# Substitutions in an antibody Fv against a Lysobacter pro-phage family protein

The target is a Lysobacter protein annotated as an ATP-binding sugar transporter from a pro-phage family. The sequence used here may be a single domain of it.

Target: MTSPFENMDDVLFETLGVVARIERDGGHTVRSLIMVRDGVERLGEFQQVIGRARHVVARNSEWVFRRGDEVTLDGRTQSVETLVRDDGLINEAILHG

Starting design: VH: EVQLVQSGAEVKKPGASVKVSCKASGYTFTTFLIYWVRQAPGQGLEWIGEIYTSSGTANFNEKFKSRATLTVDTSTSTAYLELSSLRSEDTAVYYCARAPLEHYWGQGTLVTVSS VL: DIQMTQSPSSLSASVGDRVTITCKASQNVYDNLAWFQQKPGKAPKGLIYSASTLQSGVPSRFSGSGSGTDFTLTISSLQPEDFATYYCQQQNGPPYTFGQGTKVEIK

Predicted structure:
Amino acid sequence: MTSPFENMDDVLFETLGVVARIERDGGHTVRSLIMVRDGVERLGEFQQVIGRARHVVARNSEWVFRRGDEVTLDGRTQSVETLVRDDGLINEAILHG
Amino acid sequence: EVQLVQSGAEVKKPGASVKVSCKASGYTFTTFLIYWVRQAPGQGLEWIGEIYTSSGTANFNEKFKSRATLTVDTSTSTAYLELSSLRSEDTAVYYCARAPLEHYWGQGTLVTVSS
Amino acid sequence: DIQMTQSPSSLSASVGDRVTITCKASQNVYDNLAWFQQKPGKAPKGLIYSASTLQSGVPSRFSGSGSGTDFTLTISSLQPEDFATYYCQQQNGPPYTFGQGTKVEIK
Repeated sequence: MTSPFENMDDVLFETLGVVARIERDGGHTVRSLIMVRDGVERLGEFQQVIGRARHVVARNSEWVFRRGDEVTLDGRTQSVETLVRDDGLINEAILHG
Repeated sequence: EVQLVQSGAEVKKPGASVKVSCKASGYTFTTFLIYWVRQAPGQGLEWIGEIYTSSGTANFNEKFKSRATLTVDTSTSTAYLELSSLRSEDTAVYYCARAPLEHYWGQGTLVTVSS
Repeated sequence: DIQMTQSPSSLSASVGDRVTITCKASQNVYDNLAWFQQKPGKAPKGLIYSASTLQSGVPSRFSGSGSGTDFTLTISSLQPEDFATYYCQQQNGPPYTFGQGTKVEIK
């Protein structure tokens, strides 16, 4: 039996998510509902906006992102630049490309 | 309750096109993919392609890529498969399914291609 | 394309028998393997995903095992409602190919 908080995460991903294919090391893939956050501000060392990036969020039970993972959704493939959050239940990464 | 309800059986002549619909209910249509699979009489299952319901982007089995079109109408939560230049070997039951986890399938649509 | 080969193509068994069906992939599909049951005139029904995880509502007599290229579906004690055709499908990448099917018949 999953915790109530894990069930709430599942509902959120099934309601607000989108299916992506995630590939690692030239062959290990999953298809998972992820959340996409577009236009997230990138800040420089003086707190100025230096650009915007797409972030992706996955449940740790499905996939924990790392640098170089390839994320395909809507026919477009982007690479994980870095993991920016991991609370043990969900993780968030920045995409580039 | 999640349901996928497909359009009714079709009889077509060689060279014609067919368009099969798959109406989804009971979930947020734009979060999951729709897969299309077919099964010729007495034969196994054959994957045709998939469509991202949020964007309308589709991927196809190369066998079908030149003749198949996948579309969605998000306002009616309906996916469509169109197959053109029909041949007798296209006679099959066509299924839609929600992916991933393909737990929910449409009831199937028989398409018969005969002269 | 990844070819999926099931064994056997058909089998005869009695109620209560332990039934084992195998599925072999032509290349590594990791644990991205699903099993489906299909009865005549009906849509396929998902049984197992990710090689070993039961779909909701599937009886515990069904189990899946394996990884990489070699996978097994087991029915621990066959019931009258289990006479059907079973398909594996690799879900590692498109095209998402199926095995040719295994028909389980009453002995």

The site spans a helix, neighbouring strands and loops. Initially, VH covers target E14 to G17, V19, L33 and D74, while VL meets target G27 to T29, and both chains reach target R31. Numbering is sequential along each chain and follows no antibody scheme. All structures and binding outcomes here are computed, and none is measured.

## VH Y to F at position 52

The variant with Y to F at VH position 52 shows reduced predicted binding relative to the starting design. VH Y52, in CDR-H2, only grazes target V19, R21 and T72 to D74. The candidate has no reliable pose, so any role for the missing hydroxyl is unexplained. The start remains the working design.

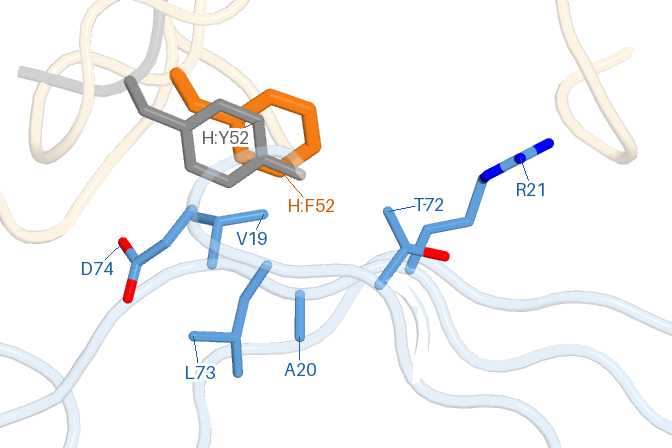
VH Y to F at position 52 near target V19, R21 and D74, with the old side chain gray, the new one orange and target residues blue. Throughout, dashed lines are the polar contacts of just the one model drawn; the text goes by what most predictions agree on, which may be fewer bonds.

## VH Y to M at position 35 and VL Y to D at position 30

Per the model, Y to M at VH position 35 with Y to D at VL position 30 probably impairs recognition severely. VH Y35 in CDR-H1 brushes target R31, and VL Y30 in CDR-L1 rests against target G27 and H28. Both rings are removed and no dependable pose results, so neither substitution can be singled out. Both are dropped.

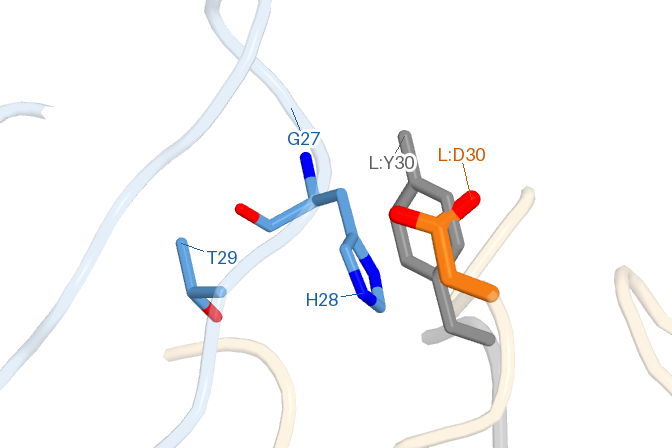
VL Y to D at position 30, with target G27, H28 and T29.

## VL P to T at position 95 and Y to F at position 96

With P to T at VL position 95 and Y to F at VL position 96, predicted recognition is much better. In CDR-L3, position 95 makes no lasting target contact either way, and both rings at 96 lie against target R31.

Elsewhere, VH T31 gains a hydrogen bond to the target G17 backbone and packing on target L33, and VH Y52 settles onto target V19. Hydrogen bonds from VH S55 to target D74 and from VL N92 to the target T29 side chain disappear. The pair may shift how the Fv sits, though this candidate cannot divide the credit. It becomes the working design.

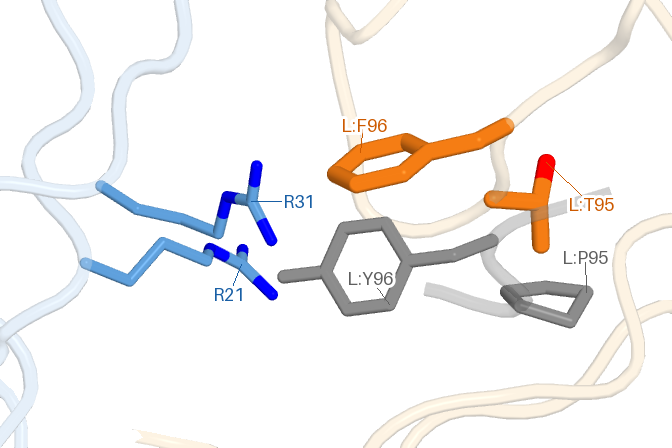
VL P to T at position 95 and Y to F at position 96, with target R21 and R31.

## VL N to E at position 92

Here is what N to E at VL position 92 does: it sharply lowers predicted affinity. The CDR-L3 asparagine hydrogen-bonds to the backbone of target G27 and T29. Glutamate keeps bonds to T29 and touches target H28, but loses G27, and a new bond from VL Q91 to target R31 does not compensate. A short amide that both donates and accepts probably fits this backbone better. VL N92 stays.

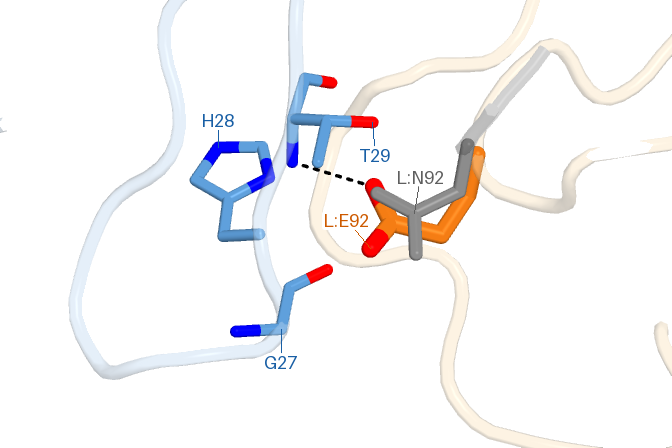
VL N to E at position 92, with target G27, H28 and T29.

## VH L to F at position 33

Edited from L to F at VH position 33, the binder is expected to bind far less strongly. This CDR-H1 leucine makes a hydrophobic contact with target V19. Phenylalanine yields no trustworthy pose; its larger, rigid ring may not fit the space. The leucine is kept.

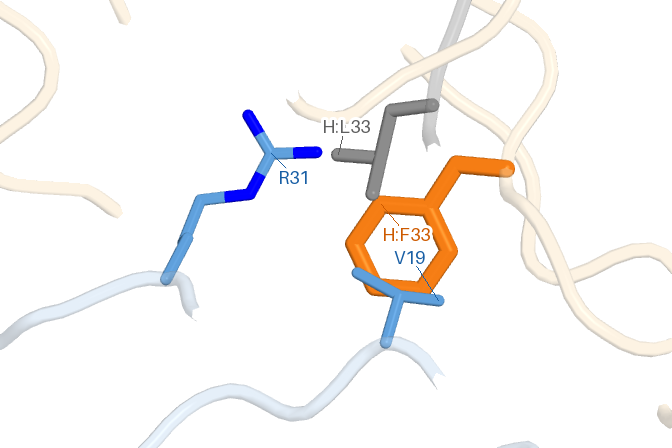
VH L to F at position 33, with target V19 and R31.

## VH T to V at position 28 and VL Y to F at position 30

Predicted affinity after T to V at VH position 28 and Y to F at VL position 30: essentially unchanged. In CDR-H1, valine packs against target T15, which threonine only skims. VL F30 covers target G27 and H28 as tyrosine does, suggesting that the hydroxyl contributes little. Neither substitution is carried forward.

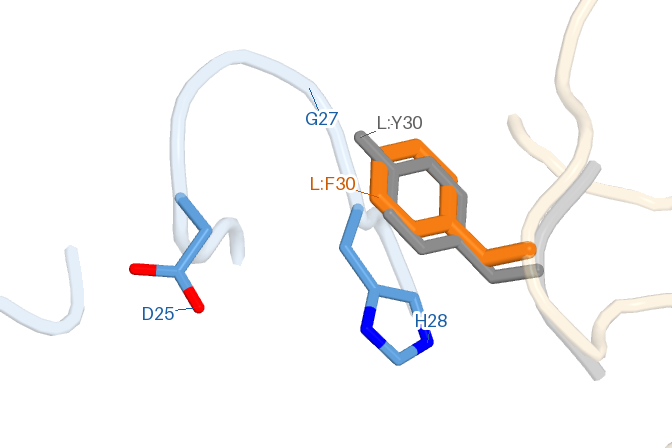
VL Y to F at position 30, with target D25, G27 and H28.

## VL F to Y at position 96

The variant with F to Y at VL position 96 shows about the same predicted binding. Either ring lies against target R31, although VH T31 loses its bond to target G17 and VH L33 its contact with target V19.

This candidate differs from the start only by VL T95, so the earlier gain probably comes mostly from replacing that proline, perhaps through the shape of CDR-L3. The working design retains VL T95 and F96.

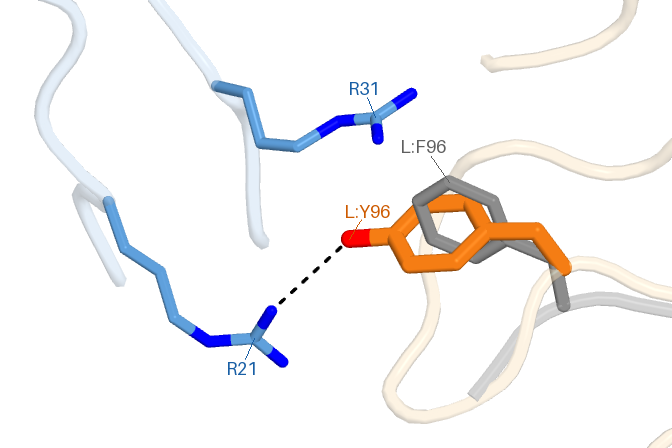
VL F to Y at position 96, with target R21 and R31.

## VH Y to R at position 35

Per the model, Y to R at VH position 35 probably leaves recognition intact. Arginine replaces a marginal contact with a like charge beside target R31. The salt bridge from VH E102 to that residue goes, as do some VH T31 contacts. However, VH L33 now packs on target R31 and VH Y52 hydrogen-bonds to it, possibly offsetting the cost. VH Y35 stays.

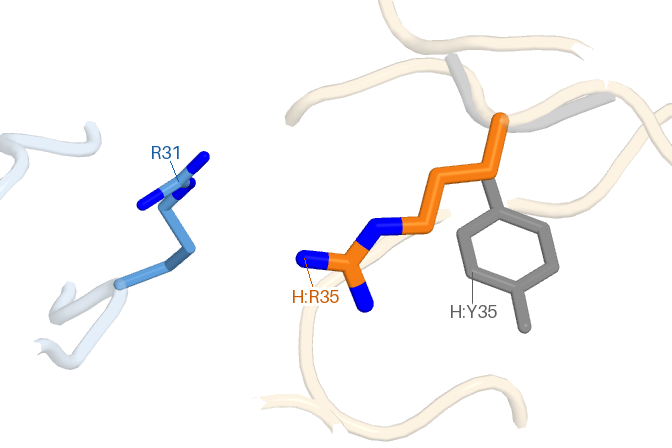
VH Y to R at position 35, with target R31.

## VH T to V at position 31

With T to V at VH position 31, predicted recognition is better. The CDR-H1 threonine hydrogen-bonds to the backbone of target E14 and G17, and packs on both and on target L33. Valine gives up those bonds and the L33 contact, packs on target E14, T15 and G17, and preserves the main-chain bond with target V19.

The two side chains are similar in shape, so a compact nonpolar group seems to suit the helix end better than a hydroxyl that must shed water. VH V31 joins the working design.

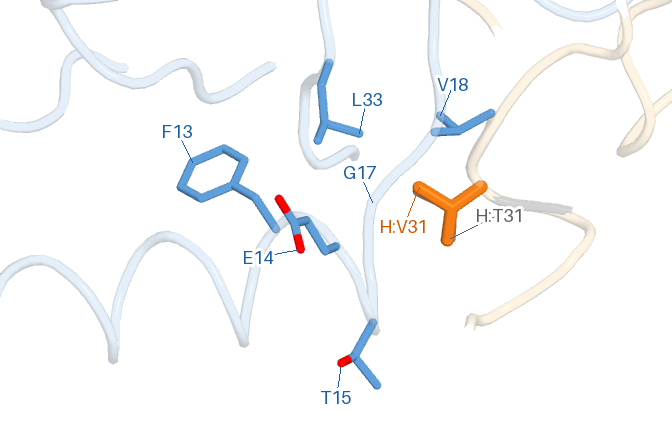
VH T to V at position 31, with target E14, T15, G17 and L33.

## VL Y to M at position 30

Here is what Y to M at VL position 30 does: it greatly lowers predicted affinity. Tyrosine spans target G27 and H28, whereas methionine reaches only H28. A flexible chain is probably a poor replacement for a flat ring against glycine and histidine. The tyrosine remains.

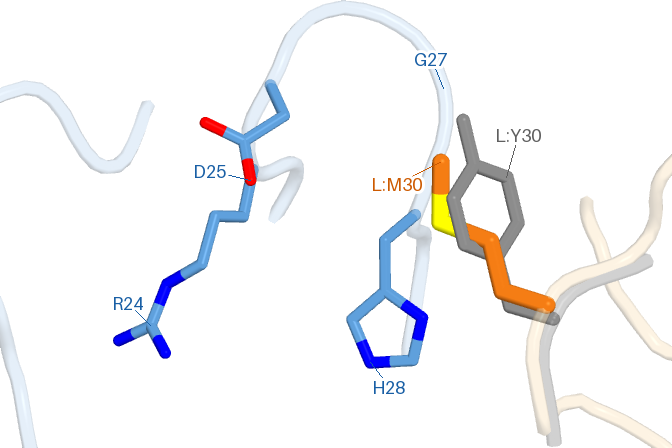
VL Y to M at position 30, with target D25, G27 and H28.

## VH S to A at position 54

Edited from S to A at VH position 54, the binder is expected to bind about as strongly. This CDR-H2 serine lightly touches target V18 and D74, and alanine just reaches V18. The hydroxyl appears dispensable, but the substitution brings no gain and is not adopted.

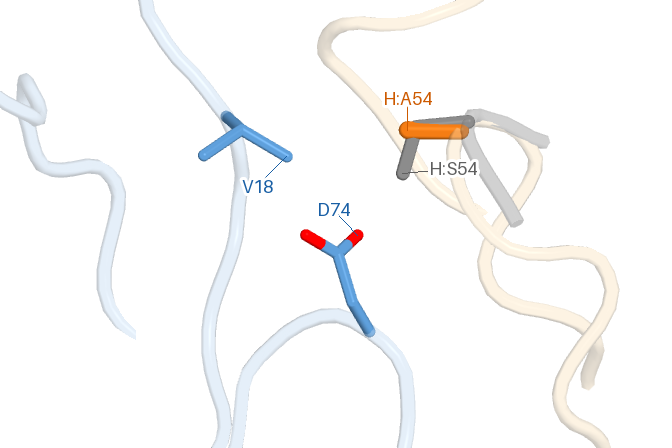
VH S to A at position 54, with target V18 and D74.

## VL N to K at position 92

Predicted affinity after N to K at VL position 92: greatly reduced. Both bonds to the target G27 and T29 backbone vanish, leaving one from the lysine's main chain to target R21. VH Y52 moves from target V19 toward D74, and the VH E102 salt bridge breaks. Since both charges fare poorly here, losing the amide's geometry is the likelier cause. The asparagine is retained.

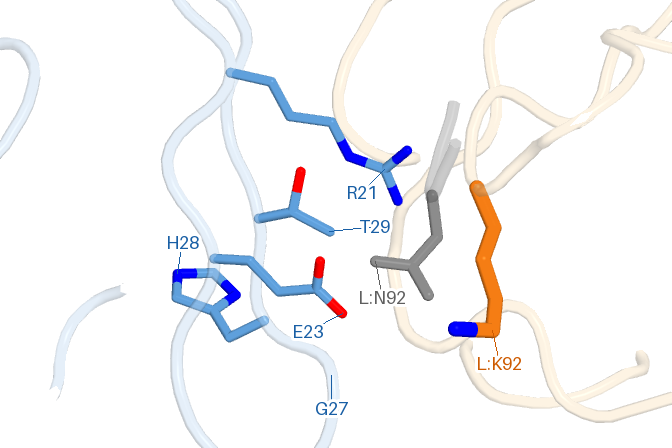
VL N to K at position 92, with target R21, G27, H28 and T29.

## VL Y to F at position 30

The variant with Y to F at VL position 30 alone shows essentially unchanged predicted binding. Phenylalanine keeps the contacts with target G27 and H28 and extends to G26. Set beside methionine, this points to the ring as the useful feature. The working design keeps tyrosine.

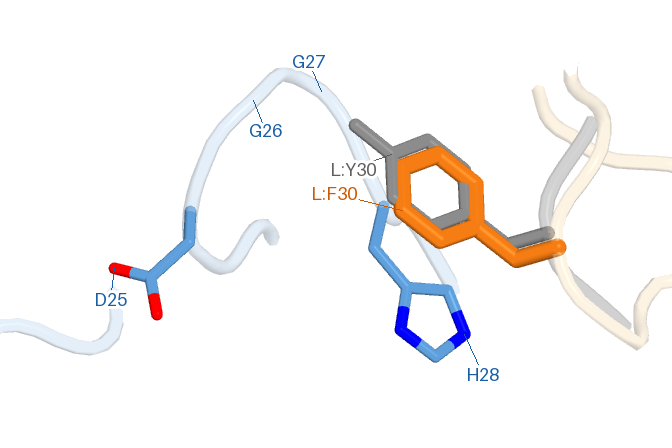
VL Y to F at position 30, with target G26, G27 and H28.

## VL Y to L at position 30 and G to S at position 93

Per the model, Y to L at VL position 30 with G to S at VL position 93 probably impairs recognition severely. Leucine holds target G27 but loses H28, and serine in CDR-L3 lacks glycine's faint contact with target T29. VH contacts also rearrange, with F32 leaving target E14 and Y52 leaving target V19. The result fits a need for a ring at VL position 30, though serine may contribute. Both are discarded.

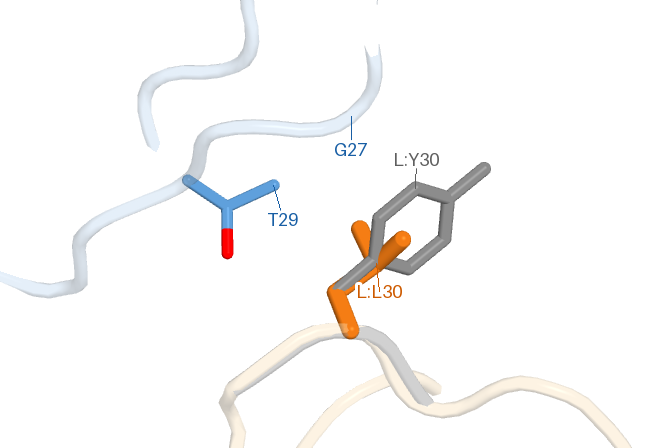
VL Y to L at position 30, with target G27 and T29 and the old binder laid onto the new pose.

## VH T to K at position 30 and VL N to L at position 92

With T to K at VH position 30 and N to L at VL position 92, predicted recognition is much poorer. In CDR-H1, lysine loses threonine's slight contact with target V18. VL L92 cannot form side-chain hydrogen bonds, and exchanges those to target G27 and T29 for a main-chain bond to target R21. VH V31 also loses its backbone bond with target V19. Earlier results make VL position 92 the main suspect, but it is not isolated here. Neither substitution is kept.

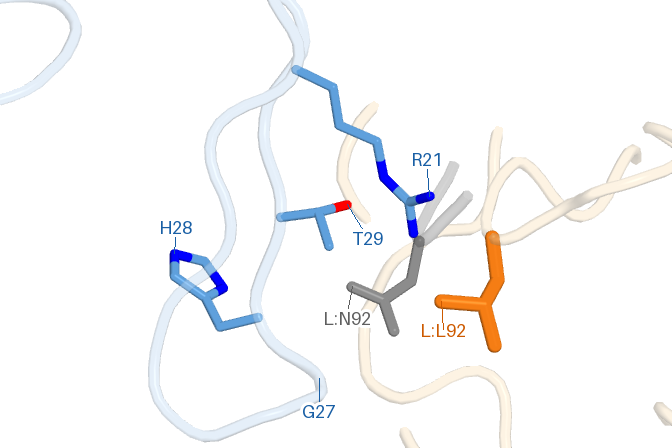
VL N to L at position 92, with target R21, G27, H28 and T29.

## VL Q to E at position 91

Here is what Q to E at VL position 91 does: it raises predicted affinity. The CDR-L3 glutamine only grazes target T29 and R31, while glutamate bonds to R31 through its own main chain. VH V31 and P100 gain packing on target L33, and VH L33 on target R31. The VH E102 salt bridge and the VL Y30 contact with target G27 are lost.

Added negative charge may help position the target arginine, although VL E91 itself forms no salt bridge. This candidate becomes the working design.

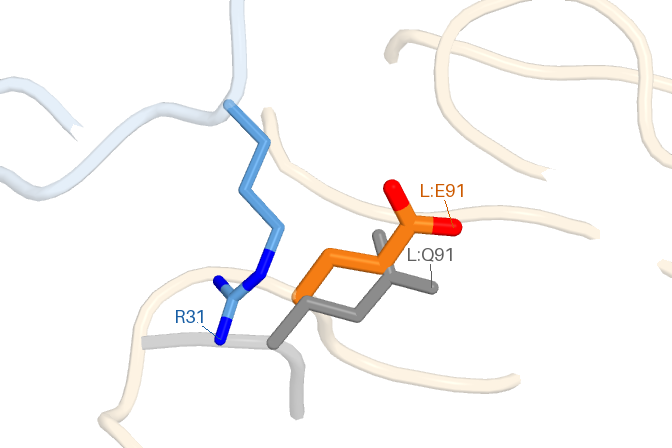
VL Q to E at position 91, with target R31.

## VH V to Y at position 31

Edited from V to Y at VH position 31, the binder is expected to bind far less strongly. Tyrosine still touches target G17 and L33, but loses E14, T15 and the backbone bond with V19. Neighbouring VH F32 and L33 also lose packing, which suggests that the bulky ring pushes CDR-H1 away. Valine stays.

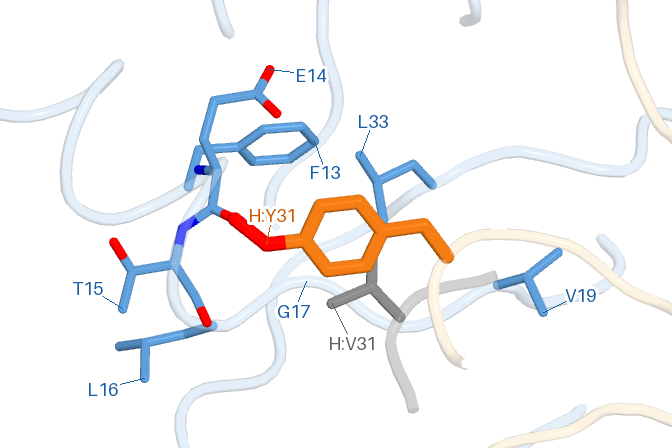
VH V to Y at position 31, with target E14, T15, G17, V19 and L33.

## The resulting design

The best design overall carries VH V31 and VL E91, T95 and F96. It has a confidently modelled interface and far better predicted binding than the start.

Final design: VH: EVQLVQSGAEVKKPGASVKVSCKASGYTFTVFLIYWVRQAPGQGLEWIGEIYTSSGTANFNEKFKSRATLTVDTSTSTAYLELSSLRSEDTAVYYCARAPLEHYWGQGTLVTVSS VL: DIQMTQSPSSLSASVGDRVTITCKASQNVYDNLAWFQQKPGKAPKGLIYSASTLQSGVPSRFSGSGSGTDFTLTISSLQPEDFATYYCQQENGPTFTFGQGTKVEIK

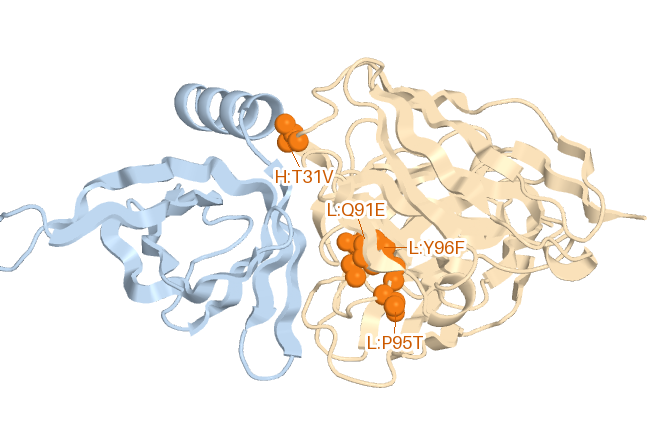
The final complex, with the target pale blue, the binder pale orange and side chains that differ from the start as orange spheres.

## What the target wants from a binder

Around the target helix end, V19 and L33, the predictions favor close nonpolar packing. VH position 31 does best with compact valine, which keeps the backbone pairing with target V19. VH F32, L33, Y52, P100 and L101 complete this surface. Large rings at VH positions 31 and 33 are disfavored, as is phenylalanine at 52.

Along target G27 to T29, they favor an aromatic ring at VL position 30 and asparagine at VL position 92, supported by a backbone hydrogen bond from VL N32. Nonaromatic residues at 30 and charged or aliphatic residues at 92 are best avoided.

Around target R31, they favor acidic residues and backbone carbonyls. The final model has a salt bridge from VH E50, main-chain bonds from VL E91, G93 and P94, and a ring at VL position 96, where tyrosine and phenylalanine both serve. Threonine appears preferable to proline at VL position 95, even without a steady target contact.